User: My target is the C-terminal-type domain of a light-independent protochlorophyllide reductase subunit B-like protein from an unclassified Candidatus Omnitrophota organism.

Target sequence: MDWEKSVEEKFKRLLEKVPVFLRGMAEEKVSRKAESLAGKEGRPQVTEKDMVDAFFAETPFGFHGPMKNDMKDLGIDYTKYGHVR

Starting nanobody: EVQLVESGGGLVQPGGSLTLSCAASGFTGSIAYMAWYRQAPGKKRELVAGIFDDGGTKYMDSVKGRFTISRDNAKNSVYLQMNSLRAEDTAVYYCAAVIIHNNRYFNYWGQGTLVTVSS

Folding the sequences together gives this model.
């Protein structure tokens, strides 16, 4: 499934912030979920909303603090997709 | 200073069992993830098993059903029960941890413990 190019770049940069120990698993789980979210709506591309929603859905709760911090560092405003600060 | 200290490595015959232990100390924050990696000579370090603070686990395919990872949060320790050992399990086994403090990740490695499976 296609990703918007800017979204794919943001995904790669977020993955670089994931602990090296977890990066491969995060890539697999988050990309599958993001593509599933786009596919459920019949959309041909993964959007920033799909990627952000996928990170929140697939990231264990104890990691949400650091994940939110990493998104802020990259200029990703997850609150516009309904996620709590 | 954060330390991860492994123990329990040694020489064992094929089909045998070993239990590896790793204790974490000297950290601030919480341990979100602990894992065992292994590295055989001339090979890349690879994940063997991992466990999250909520009890979720992950295993590499070749060890499923033979190895069990467990965690004792009160002792800040992780364990790897290794059964039905094979020659290909021979490696240095490393403890790894992801610690979260002030909403940031910190990654740590232990120094490793050698497991040799040989007849």
């Amino acid at each position: 499934m296609d990703w918007e190019k800017s979204v794919e770049e943001k995904f790669k940069r977020l993955l670089e912030k994931v602990p090296v120990f977890l990066r491969g698993m995060a890539e697999e789980k988050v990309s599958r979920k993001a593509e599933s979210l786009a596919g459920k709506e019949g959309r041909p591309q993964v959007t920033e909303k799909d990627m952000v929603d996928a990170f929140f859905a697939e990231t264990p709760f104890g990691f949400h603090g650091p994940m939110k911090n990493d998104m802020k560092d990259l200029g990703i405003d997850y609150t516009k997709y309904g996620h709590v600060r | 200073e954060v330390q991860l200290v492994e123990s329990g490595g040694g020489l064992v015959q094929p089909g045998g069992s070993l239990t590896l232990s790793c204790a974490a100390s000297g950290f601030t924050g919480s341990i979100a993830y602990m894992a065992w990696y292994r590295q055989a000579p001339g090979k890349k370090r690879e994940l063997v098993a991992g466990i999250f603070d909520d009890g979720g686990t992950k295993y590499m395919d070749s060890v499923k059903g033979r190895f069990t990872i467990s965690r004792d949060n009160a002792k800040n320790s992780v364990y790897l029960q290794m059964n039905s050992l094979r020659a290909e399990d021979t490696a240095v086994y490393y403890c790894a941890a992801v610690i979260i403090h002030n909403n940031r990740y910190f990654n740590y490695w232990g120094q490793g413990t050698l497991v040799t499976v040989s007849s």

How does this design sit on the target?

Advisor: All structures and binding effects here are computed predictions, not laboratory measurements. Numbering runs sequentially along each chain and follows no antibody scheme.

The nanobody covers a largely hydrophobic patch. The target's loop residue Phe21 is surrounded by binder Tyr33 in CDR1, framework Tyr37 and Trp109, and CDR3 residues Ala96, Val98 and Asn107. The target's helical Phe63 meets binder Ala32, Phe52, Val98, Ile100 and Tyr105. Binder Arg104 forms a salt bridge with target Asp73.

User: What does the mutation A32D do?

Advisor: Predicted binding is weaker than for the starting design. Ala32 in CDR1 rests against target Phe63, whereas the aspartate variant cannot be placed reliably. A larger, charged side chain probably fits poorly beside that ring.

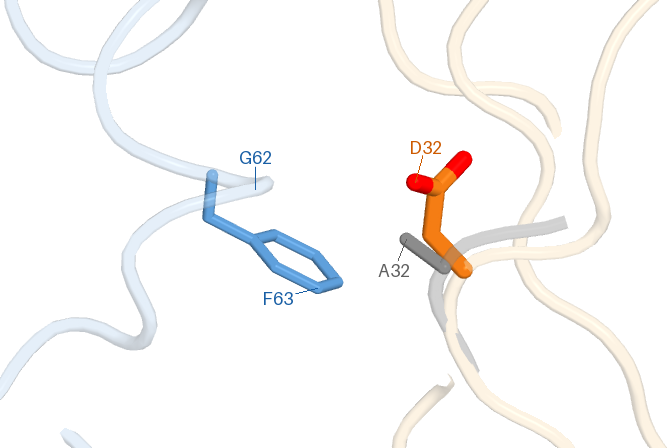
A32D near target Gly62 and Phe63, with the old side chain gray, the new one orange and target residues blue. The close-ups each come from a single predicted structure, whose polar contacts are dashed; the discussion ignores those that don't recur across predictions.

User: And Y105L?

Advisor: It comes out behind in the prediction. Tyr105 in CDR3 lies against target Pro19, Phe63 and Pro66, and with leucine the binding geometry becomes uncertain. Hydrophobicity alone seems insufficient here.

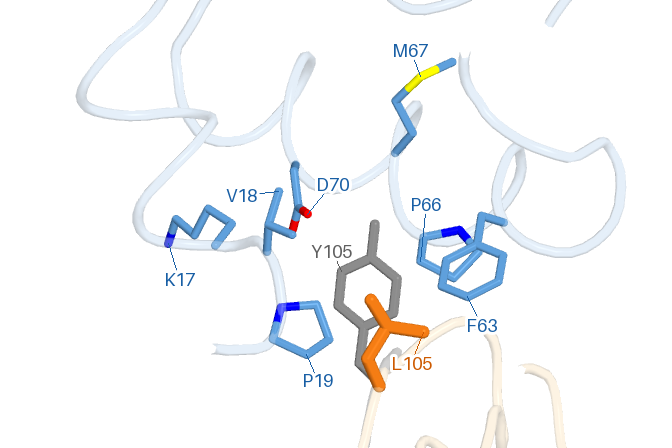
Y105L among target residues including Pro19, Phe63 and Pro66.

User: How does N107D fare?

Advisor: Predicted binding is essentially unchanged. Aspartate keeps this CDR3 position's contacts with target Pro19 and Phe21 and adds a hydrogen bond to the Val20 backbone. The cost of partly burying a charge may cancel that gain, and Asn107 stays.

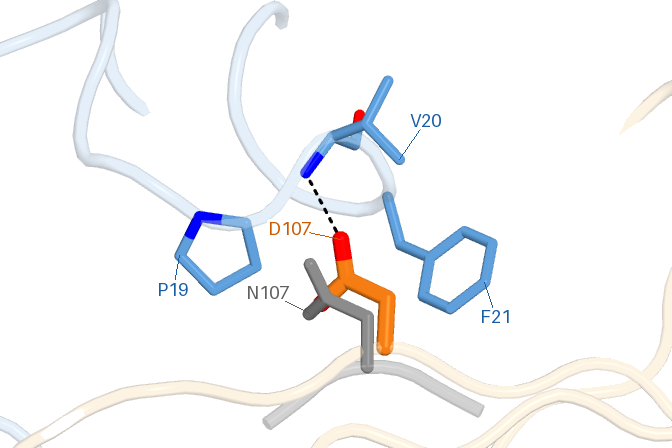
N107D beside target Pro19, Val20 and Phe21.

User: What about F52R/I100Q?

Advisor: Predicted affinity is far lower. Phe52 in CDR2 normally covers target Leu22, Met25, Pro60 and Phe63, while Ile100 in CDR3 meets target Phe63 and Pro66. No dependable complex emerges for the variant. Polar replacements plausibly suit these greasy surfaces badly, though their separate effects are unknown.

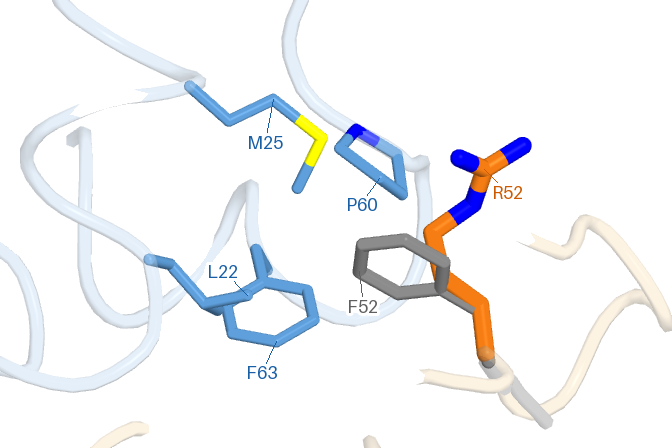
F52R, laid onto the earlier design's pose, with target Leu22, Met25, Pro60 and Phe63.

User: What happens with F52I?

Advisor: Predicted binding is reduced, so the starting design remains the best so far. The variant's placement is too uncertain to read contacts from. Isoleucine is hydrophobic, but it probably cannot span target Leu22, Met25, Pro60 and Phe63 as the broad ring does.

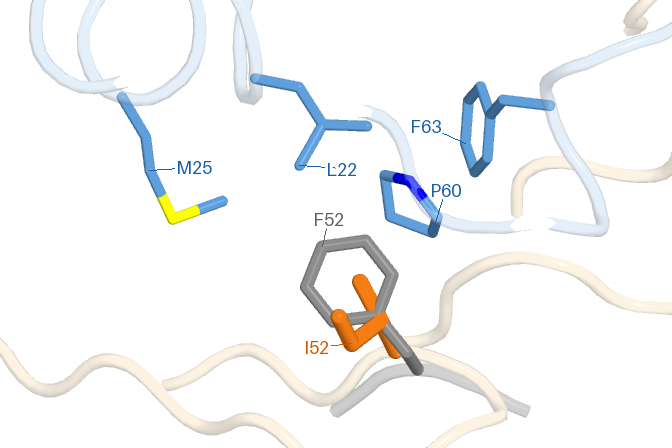
F52I facing target Leu22, Met25, Pro60 and Phe63.

User: And A32G?

Advisor: This variant comes out ahead in the prediction and becomes the best design so far. Alanine presses against target Phe63, while glycine only grazes it. Removing the methyl group may relieve crowding or let CDR1 adopt a more comfortable backbone shape.

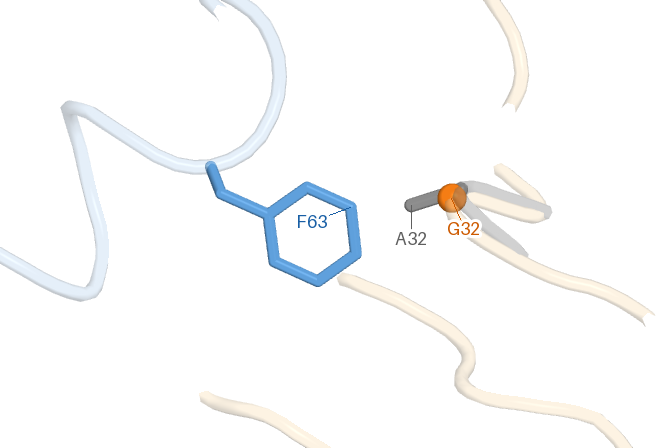
A32G next to target Phe63.

User: What does Y33A/N103D do on that background?

Advisor: The modelled interface deteriorates, and the pair is dropped. Binder Tyr33 contacts target Phe21 and Leu22, but alanine reaches only Phe21. That target ring gains binder Ala35 as a neighbour while losing Asn107 and Trp109. In CDR3, Asp103 keeps the contact with target Gly65 and adds a backbone hydrogen bond to Asn69. Looser packing around the target loop is a plausible cause, but this variant alone cannot establish it.

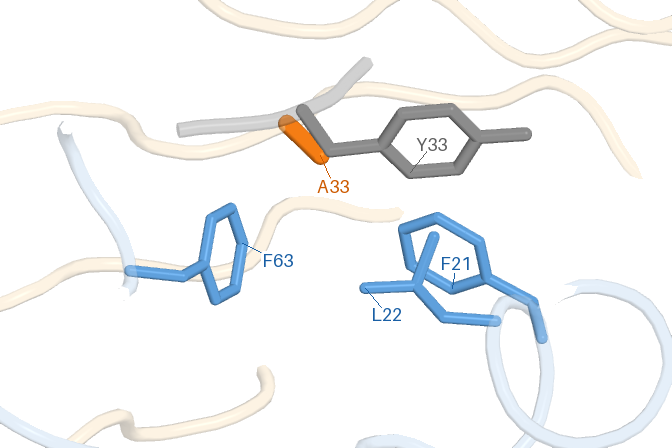
Y33A with target Phe21, Leu22 and Phe63.

User: And N103D alone?

Advisor: Predicted affinity is about the same, so Asn103 stays. Aspartate still touches target Gly65 and adds packing and a backbone hydrogen bond with Asn69, to no evident benefit. This points to Y33A as the likely liability in the previous pair.

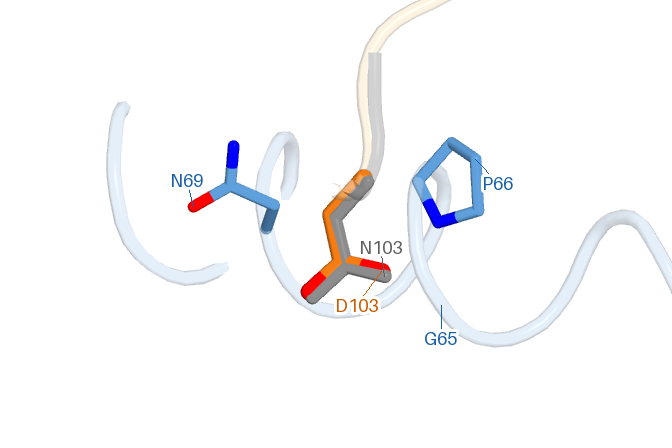
N103D alongside target Gly65, Pro66 and Asn69.

User: How about V98I?

Advisor: It comes out roughly level in the prediction and is not carried forward. Val98 in CDR3 touches target Pro19, Phe21 and Phe63, and isoleucine also reaches Leu22. However, binder Tyr33 and Tyr37 lose their packing against target Phe21, so the extra carbon seems to trade one contact for others.

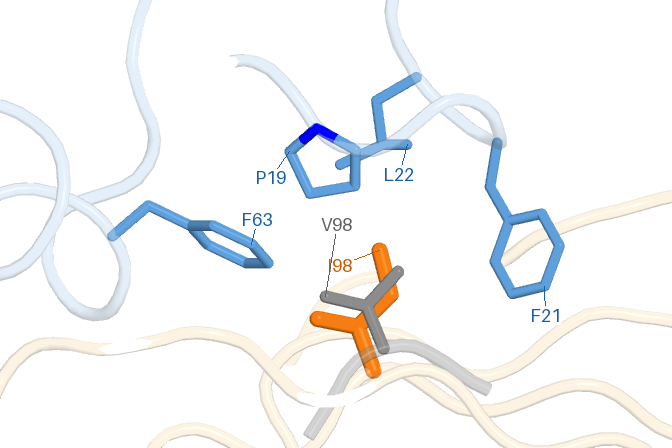
V98I amid target Pro19, Phe21, Leu22 and Phe63.

User: What comes of A97L/Y105E?

Advisor: Predicted binding is weaker. Binder position 97 in CDR3 hardly reaches target Phe21 with either side chain. Glu105 retains tyrosine's contacts with target Pro19, Phe63 and Pro66, but brings a negative charge near Asp70. Repulsion may outweigh a new contact between binder Asn103 and target Asn69, although Leu97 could also contribute.

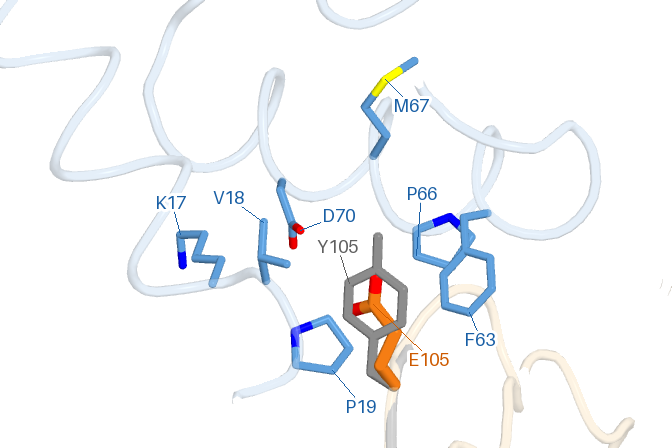
Y105E with nearby target residues including Pro19, Phe63, Pro66 and Asp70.

User: And V98Y/R104L?

Advisor: That pair falls far behind in the prediction, with no trustworthy bound arrangement. In the best design so far, Val98 nestles among target Pro19, Phe21 and Phe63, while Arg104 in CDR3 only skims target Pro66. Tyrosine may be too bulky for valine's space, but losing the arginine could matter too.

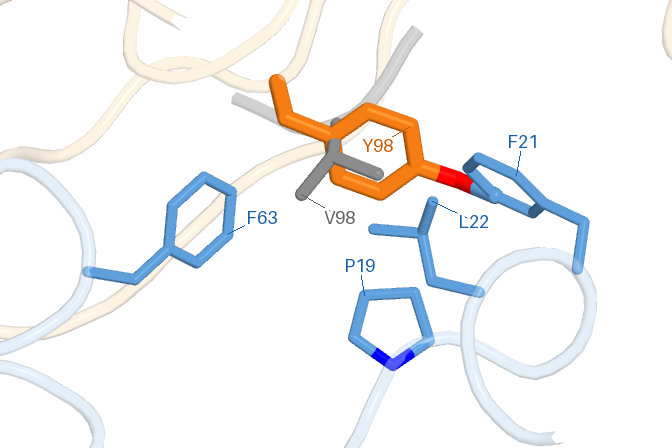
V98Y among target Pro19, Phe21, Leu22 and Phe63.

User: What about F52W/Y105F?

Advisor: Predicted binding is stronger, and both mutations join A32G in the best design so far. Trp52 meets the same target residues as phenylalanine: Leu22, Met25, Pro60 and Phe63. Phe105 likewise keeps target Pro19, Phe63 and Pro66. The larger indole may cover its patch more fully, or shedding the tyrosine hydroxyl may help. Neither mutation can be credited alone.

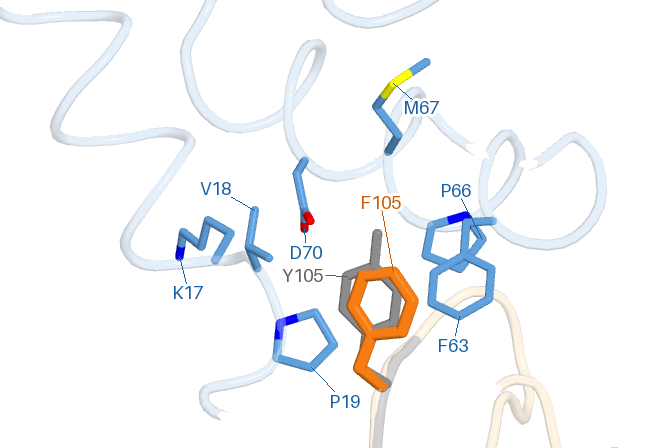
Y105F near target Pro19, Phe63, Pro66 and their neighbours.

User: How does K58R/N107T compare with that?

Advisor: Predicted affinity is lower. Arginine, like lysine at this CDR2 position, lies against target Met25, and Thr107 preserves asparagine's contacts with target Pro19 and Phe21. The contacts do not explain the decline.

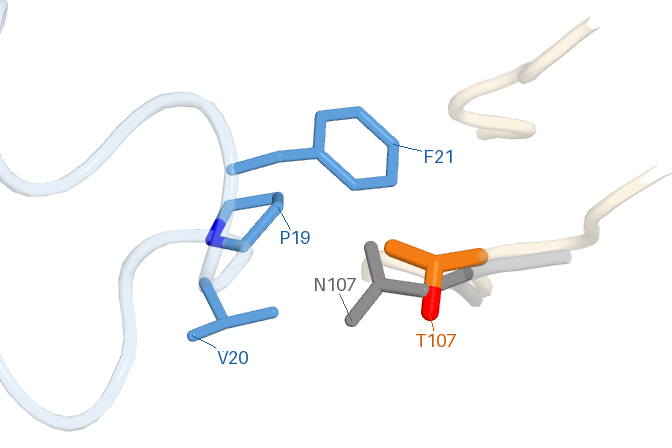
N107T beside target Pro19, Val20 and Phe21.

User: What does Y33R do?

Advisor: Predicted binding is sharply reduced. In the best design so far, Tyr33 leans on target Leu22, and with arginine the nanobody has no well-defined placement. A flexible, charged side chain is probably a poor substitute for a ring beside this hydrophobic loop.

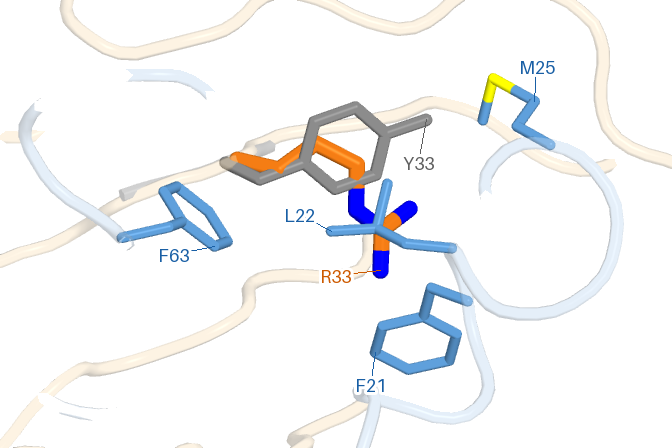
Y33R, laid onto the earlier design's pose, with target Phe21, Leu22, Met25 and Phe63.

User: And G32M?

Advisor: Predicted binding is much weaker. Binder Gly32 sits at the very edge of contact with target Phe63, and the methionine variant yields no reliable complex. Since both aspartate and methionine do poorly, and glycine beats alanine, limited room is a likelier explanation than charge alone.

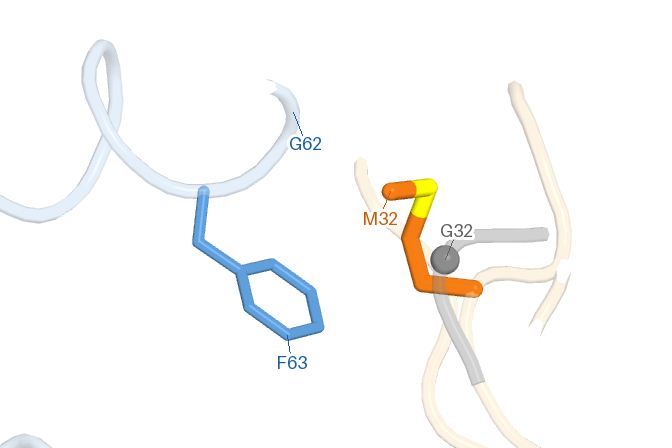
G32M next to target Gly62 and Phe63.

User: What happens with K58Y/N107Q?

Advisor: The modelled interface deteriorates markedly. Tyr58 keeps lysine's contact with target Met25. Gln107 retains target Pro19 and Phe21, adds Val20, and hydrogen-bonds to the backbones of Val20 and Phe21. Meanwhile, binder Tyr37 loses its packing against target Phe21. The longer glutamine may disturb how that loop sits, but the contacts hardly account for so large a drop, and either mutation could be responsible.

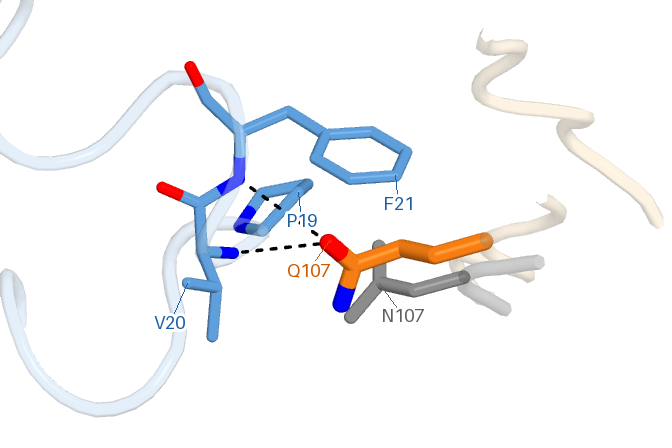
N107Q with target Pro19, Val20 and Phe21.

User: How does F105T fare?

Advisor: Predicted affinity is higher, making this the best design so far. Threonine keeps the ring's contacts with target Pro19, Phe63 and Pro66. Binder Tyr33 now reaches target Phe63, while binder Asn107 loses target Pro19. A compact, uncharged side chain may let its neighbours settle around Phe63. A ring is evidently not required here, and leucine's earlier setback may reflect its shape or the different background.

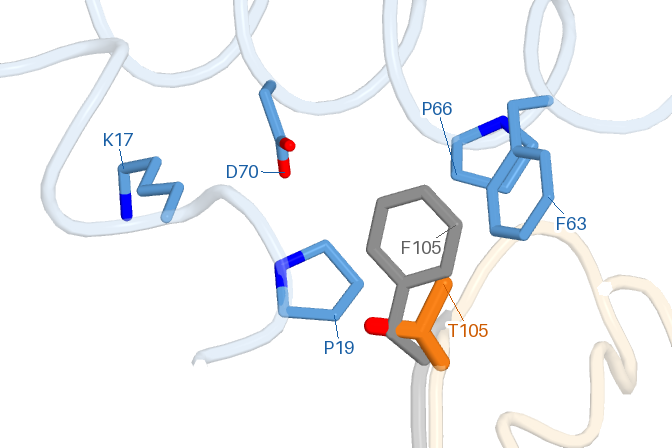
F105T near target Lys17, Pro19, Phe63, Pro66 and Asp70.

User: And W52Y/I100H?

Advisor: It comes out far behind in the prediction. Tyr52 holds on to target Leu22, Pro60 and Phe63 but loses Met25. His100 keeps isoleucine's contacts with target Phe63 and Pro66. Binder Asn103 loses target Asn69, while binder Arg104 gains salt bridges to target Asp70 and Asp73. Those bridges apparently cannot compensate for more polar side chains on the hydrophobic patch, though each mutation's share is unresolved.

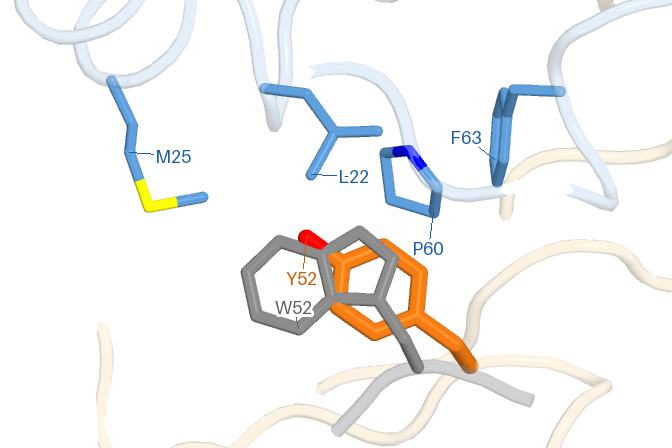
W52Y facing target Leu22, Met25, Pro60 and Phe63.

User: Which design is best overall?

Advisor: The design carrying A32G/F52W/Y105T ranks highest. Its predicted binding is far stronger than that of the starting design, and its interface is modelled with confidence.

Its sequence: EVQLVESGGGLVQPGGSLTLSCAASGFTGSIGYMAWYRQAPGKKRELVAGIWDDGGTKYMDSVKGRFTISRDNAKNSVYLQMNSLRAEDTAVYYCAAVIIHNNRTFNYWGQGTLVTVSS

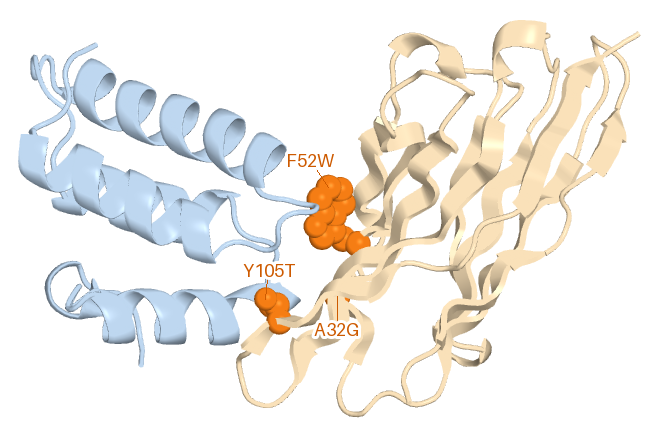
The whole final complex, with the target pale blue, the binder pale orange and the side chains that differ from the start as orange spheres.

User: What does this target want from a binder?

Advisor: The predictions favor close, mostly hydrophobic packing around target Phe21 and Phe63. Binder Tyr33, Tyr37, Ala96, Val98, Asn107 and Trp109 enclose Phe21, while binder Tyr33, Trp52, Val98, Ile100 and Thr105 surround Phe63.

On the binder, they favor glycine at 32, tyrosine at 33, and a broad hydrophobic ring at 52 that reaches target Met25. Position 98 accepts valine or isoleucine, and compact, neutral threonine does best at 105. They also support keeping Ile100 and Lys58, though replacements there appear only in pairs, and no alternative improves on Asn107.

They disfavor bulk at 32 and charge against the hydrophobic patch. Less certainly, they also disfavor a large ring at 98 and an acid at 105, near target Asp70. Variants with extra hydrogen bonds or salt bridges bring no predicted gain, so the fit around the two target rings appears to matter most.